Biochemist: The target is alanine–tRNA ligase from Pseudomonadota, possibly a single domain of the enzyme that attaches alanine to its tRNA. The binder is a nanobody, numbered sequentially along its chain.

Target: MRHCEAHVIRADSNGLLLDQTVFYPRGGGQAGDTGYLILDDGTRLRIADTRLAIFDGAGPDEALHIPDQDQDSVLERFVVGQRVHAQIDWERRYRHMRLHTAAHLLCSIVPFPIDGCSITAEHARLDFVTTDTLSRDSINAALAELVEKGAMVSTSTMSDETFEANAELVRTMNVKPPAGTGRVRLVIIDGTDLQPCGGTHVASTSEVGVVRVAKMEKKTARTRRVVLALD

Starting binder: QVQLQESGGGLVQAGGSLRLSCAASGSDFKILLTGWYRQAPGKQRELLASIFGEPNLNYADSVKDRFTISRDNAKNTVYLQINSLKPEDTAVYYCNSLAEDEKRELGFYWGQGTQVTVSS

Where is the site?

Structural biologist: It spans the target's helical residues around N166, L169 and M173, a strand carrying M158, and the strands and loop from L186 to L194. All structures and binding effects here are computed, not measured.

Biochemist: Take L to F at position 33, F to T at 52 and N to D at 96. Binder L33 rests on target L169 and M173, F52 on T192, D193 and L194, and N96 hydrogen-bonds to N166. What would you anticipate?

Structural biologist: A large predicted decline. F33 adds target L194, but T52 has no steady partner and D96 loses the hydrogen bond. Threonine is probably too small and polar for that patch, though three changes share the blame.

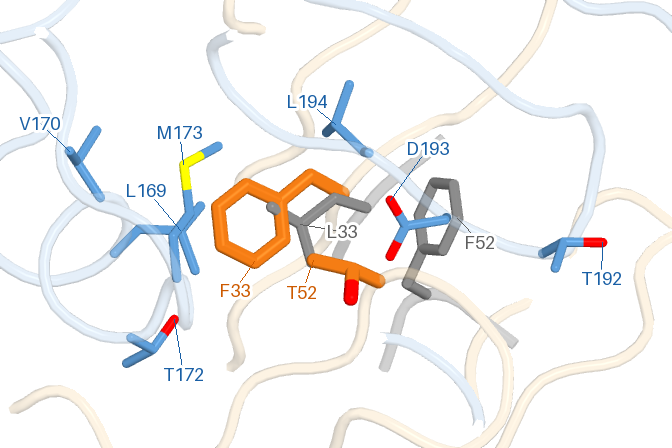
L33F and F52T near target L169, M173 and L194, with old side chains gray, new ones orange and target residues blue. The close-ups each come from a single predicted structure, whose polar contacts are dashed; the discussion ignores those that don't recur across predictions.

Biochemist: From the start again, try L to Q at position 32, N to D at 58 and F to R at 108. L32 contacts target I188, N58 contacts T172, and F108 covers M158, T162, N166, L169 and V170. Worse or better?

Structural biologist: Worse, the prediction says. Q32 adds target L194, but D58 leaves T172, R108 reaches only A165 and N166, and the binder shifts. A charged side chain likely suits that largely hydrophobic patch poorly.

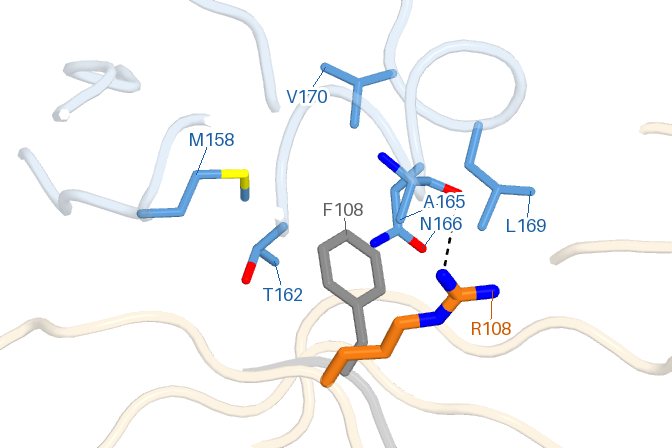
F108R near target M158, A165, N166 and V170.

Biochemist: Are K to R at position 30 and F to L at 108 favourable? K30 forms a salt bridge with target D190, and F108 covers that same patch.

Structural biologist: No, they are predicted to be unfavourable. R30 keeps the bridge, while L108 retains only target N166. Hydrophobicity alone seems insufficient here; the ring's breadth probably matters.

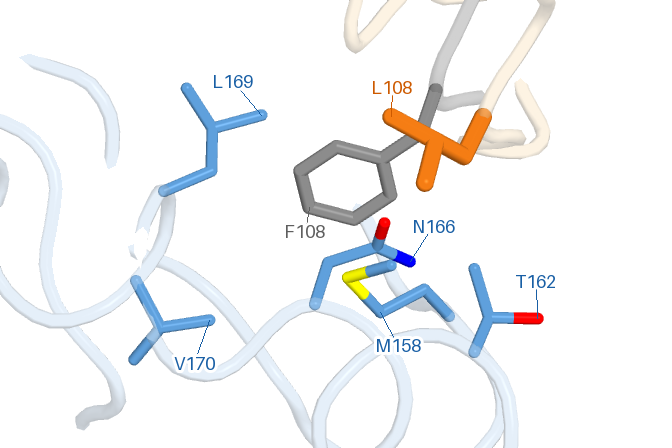
F108L near target M158, T162, N166 and V170.

Biochemist: What about S to D at position 50, F to L at 52 and N to H at 58? S50 hydrogen-bonds to target T172, N58 leans on it, and F52 lies along T192 to L194.

Structural biologist: Essentially no predicted difference, so the start remains the best design so far. D50 and H58 trade target T172 for R171, D50 through a salt bridge, and L52 keeps the ring's partners. Gains and losses may cancel.

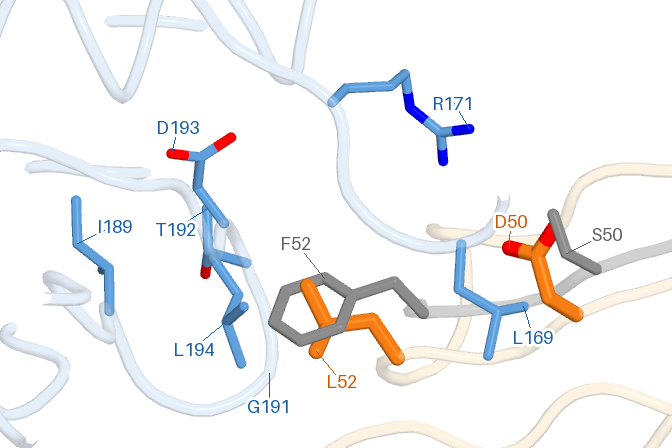
F52L and S50D near target R171, T192 and L194.

Biochemist: Does binding get worse or better with N to K at position 56 and E to I at 100? N56 only grazes target S108 and T192, and E100 has no steady partner.

Structural biologist: Better, by prediction, and both changes carry forward. K56 lies against target M173, while I100 just brushes I188. Lysine's reach may help, as may shedding an acid near a site containing D190 and D193.

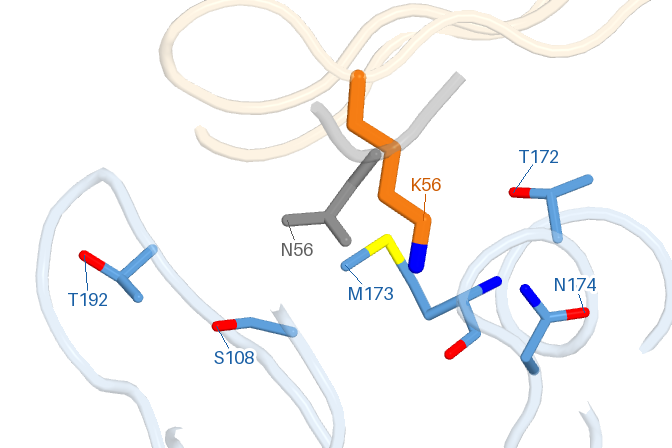
N56K near target S108, M173 and T192.

Biochemist: On that design, are G to P at position 35 and N to T at 58 favourable? G35 skims target L169, and N58 contacts T172.

Structural biologist: Unfavourable, as modelled. Neither new residue holds a contact, and binder S50 also loses target T172. That loss probably costs something, and proline may distort the binder's strand.

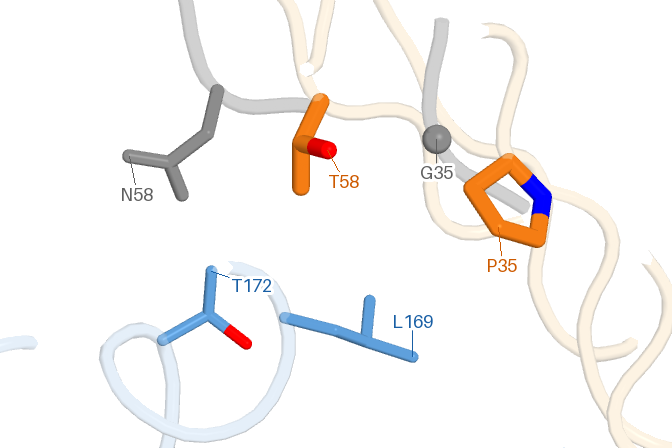
N58T and G35P near target L169 and T172.

Biochemist: What would you expect from L to F at position 33, N to G at 58 and I to L at 100? The old residues meet target L169 and M173, T172, and, faintly, I188, respectively.

Structural biologist: A predicted decline. F33 keeps leucine's partners and L100 settles against target I188, but G58 has no side chain for T172, and binder K56 leaves M173. Those losses plausibly outweigh the gain.

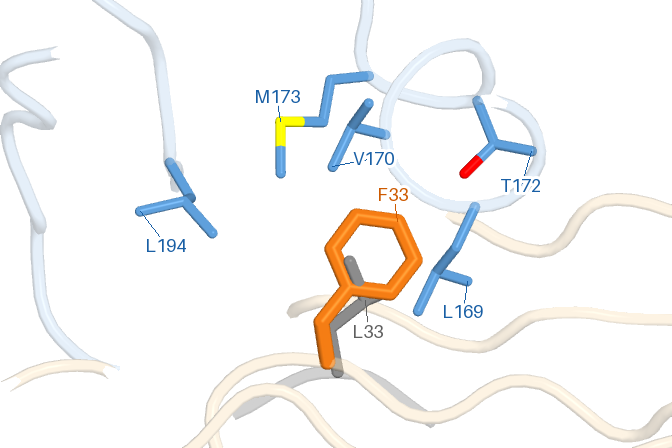
L33F near target L169, M173 and L194.

Biochemist: Consider F to I at position 52, G to S at 53 and R to M at 104. F52 contacts target M173 and T192 to L194, G53 is just within reach of G191, and R104 grazes S154 and S156. Worse or better?

Structural biologist: Far better, in the prediction; this becomes the best design so far. I52 holds target M173, D193 and L194, S53 hydrogen-bonds to the T192 backbone, and M104's backbone bonds to S156. Binder K56 now forms a salt bridge with target D193. The smaller isoleucine may let its neighbours settle in, though no change is tested alone.

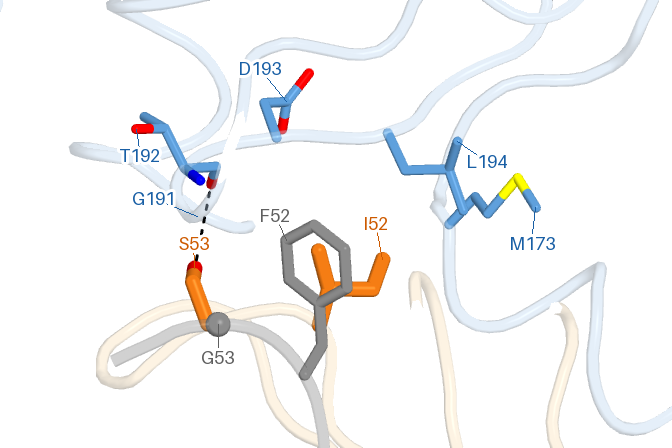
F52I and G53S near target M173, T192, D193 and L194.

Biochemist: Building on that, are L to K at position 33, G to I at 35 and I to Y at 52 favourable? L33 now touches target L169 and L194, G35 skims L169, and I52 meets M173, D193 and L194.

Structural biologist: No, strongly unfavourable by prediction. No reliable binding arrangement emerges, so contacts cannot explain it. Burying a charge and adding bulk against a hydrophobic surface are plausible causes.

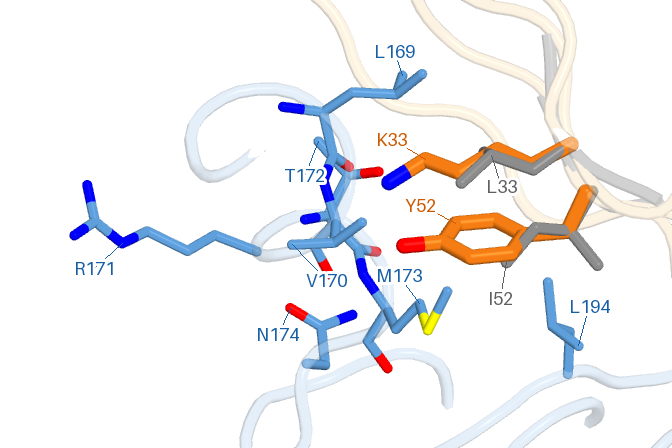
I52Y and L33K laid onto the earlier design's pose, near target L169, M173 and L194.

Biochemist: What do you anticipate for L to Y at position 33, P to Q at 55 and N to A at 58? L33 contacts target L169 and L194, P55 brushes S108 and P111, and N58 contacts T172.

Structural biologist: A computed decline. Y33 loses target L194, Q55 stays marginal, and A58 moves to R171, while binder S50 lets go of T172. Tyrosine may fit less snugly than leucine.

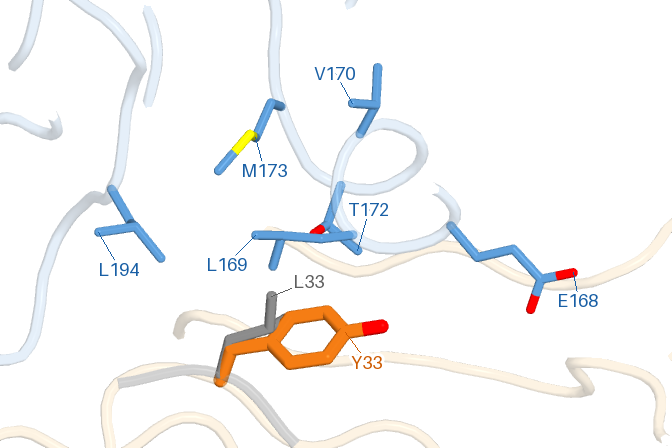
L33Y near target L169, T172 and L194.

Biochemist: Is binding worse or better with I to F at position 52 and K to R at 56? I52 sits on target M173, D193 and L194; K56 bonds to the M173 backbone and pairs with D193.

Structural biologist: Much worse, the model suggests. R56 keeps both bonds and F52 spreads further, but binder S53 loses target T192 and L32 loses L194. The larger side chains may displace their neighbours, though the contacts hardly explain so large a drop.

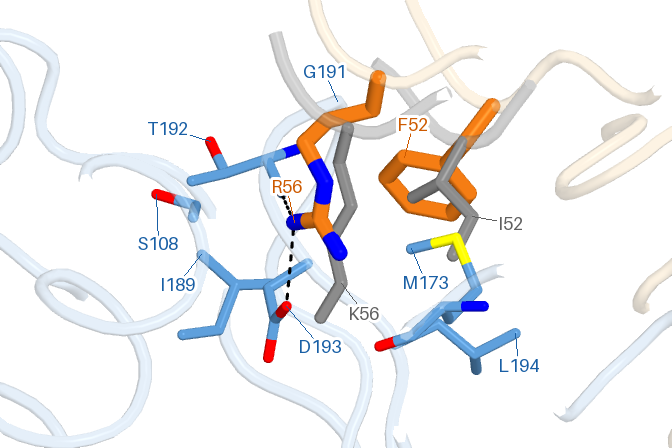
K56R and I52F near target M173, T192 and D193.

Biochemist: Are K to Y at position 30, L to I at 33 and S to Y at 53 favourable? K30 pairs with target D190, L33 touches L169 and L194, and S53 bonds to the T192 backbone.

Structural biologist: They are predicted to be unfavourable. I33 adds target V170 and M173, and Y53 lies on T192 and D193, but the D190 salt bridge and the T192 hydrogen bond disappear. Extra packing apparently cannot replace them.

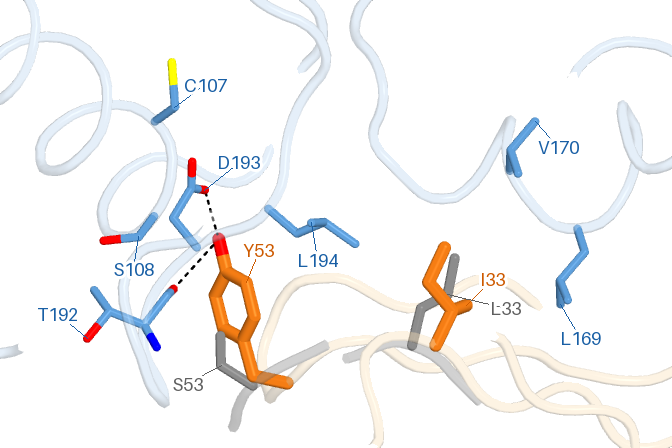
L33I and S53Y near target L169, V170, T192 and D193.

Biochemist: And L to N at position 33 with K to M at 56? L33 rests on target L169 and L194, and K56 engages M173 and D193. What would you expect?

Structural biologist: A steep predicted decline. N33 hydrogen-bonds to the target's L169 backbone, while M56 moves to S108 and T192. Methionine cannot form lysine's salt bridge, and asparagine offers little hydrophobic surface; both probably contribute.

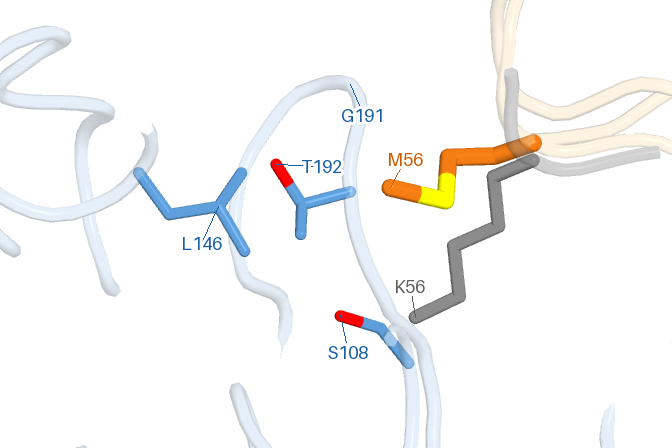
K56M near target S108 and T192, with the old binder laid onto the new pose.

Biochemist: Worse or better with K to H at position 56 and L to T at 106? K56 holds target M173 and D193, and L106 covers S156 to M158 and L186.

Structural biologist: Worse, as computed. H56 bonds to the target's T192 backbone instead, and T106 keeps only S156, through a hydrogen bond. These new bonds seem poor compensation for a salt bridge and broad packing.

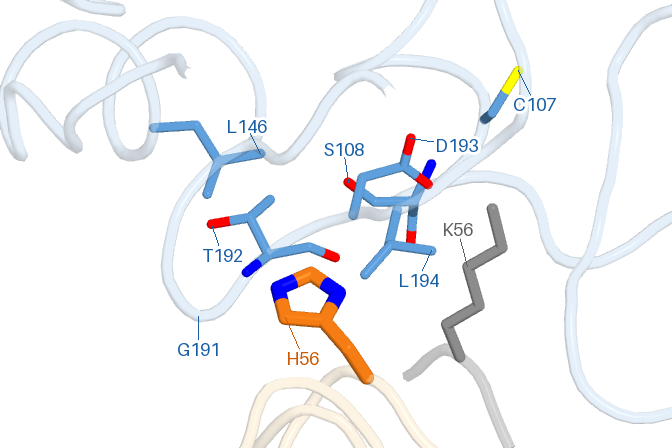
K56H near target T192, D193 and L194.

Biochemist: Is it favourable to change L to K at position 33, S to R at 53 and L to R at 98? L33 contacts target L169 and L194, S53 bonds to T192, and L98 touches M158.

Structural biologist: Strongly unfavourable, by prediction, with no dependable pose to read contacts from. Putting charges where leucines meet hydrophobic residues is a likely cause.

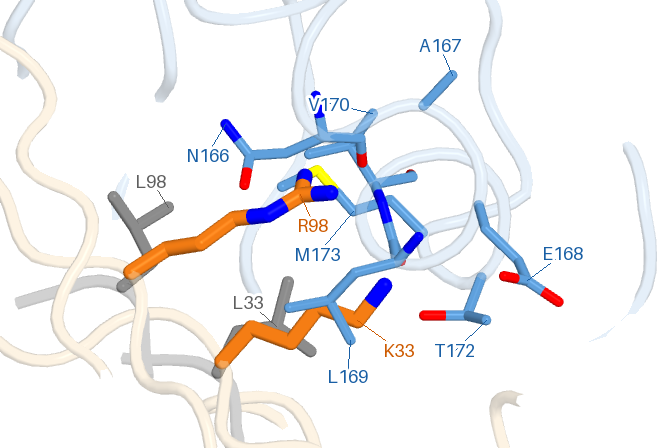
L33K and L98R laid onto the earlier design's pose, near target N166, L169 and M173.

Biochemist: What would you anticipate from P to R at position 55, N to Y at 58 and A to V at 99? P55 grazes target S108 and P111, N58 contacts T172, and A99 has no steady partner.

Structural biologist: A predicted improvement, and all three changes are kept. R55 lies against target S108 and forms a salt bridge with E145, Y58 keeps T172, and V99 still has no partner. Binder N96 regains an earlier hydrogen bond to target N166. The new bridge is a plausible contributor, but is not isolated.

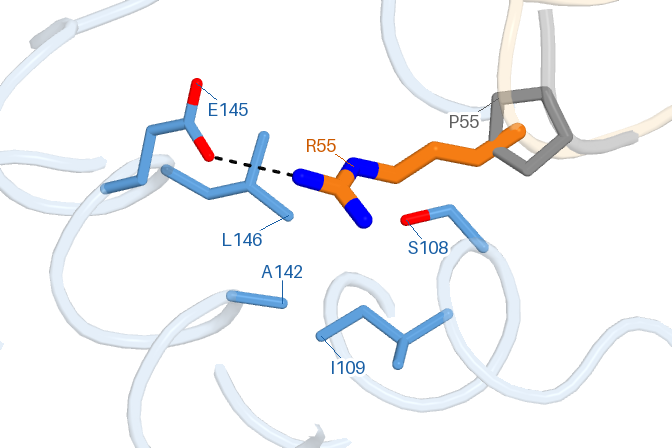
P55R near target S108 and E145.

Biochemist: Which design is best overall?

Structural biologist: That mutant, with a confidently modelled interface and predicted binding far better than the start's.

Final binder: QVQLQESGGGLVQAGGSLRLSCAASGSDFKILLTGWYRQAPGKQRELLASIISERKLYYADSVKDRFTISRDNAKNTVYLQINSLKPEDTAVYYCNSLVIDEKMELGFYWGQGTQVTVSS

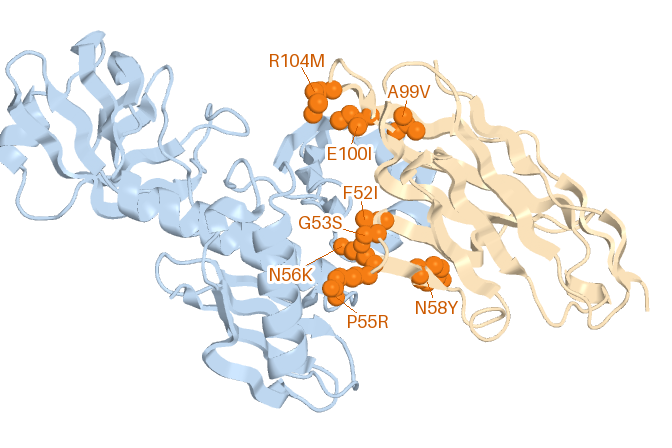
The final complex, with the target pale blue, the binder pale orange and side chains that differ from the start as orange spheres.

Biochemist: So what does this target want from a binder?

Structural biologist: The predictions favour a hydrophobic centre: binder L32, L33 and I52 around target L194, and L98, L106 and the broad ring of F108 around target M158. Small polar residues add hydrogen bonds, binder S50 to target T172, S53 to the T192 backbone and N96 to N166, with Y58 also covering T172. Positive side chains belong opposite the target's acids: K30 at D190, R55 at E145 and K56 at D193.

The predictions argue against charging the hydrophobic centre, shrinking F108 or L106, putting a ring at 52 once S53 and K56 are present, or replacing K56, even with arginine. Every mutant replacing L33 also fares worse. Since the changes always come in groups, each single-position preference remains an inference.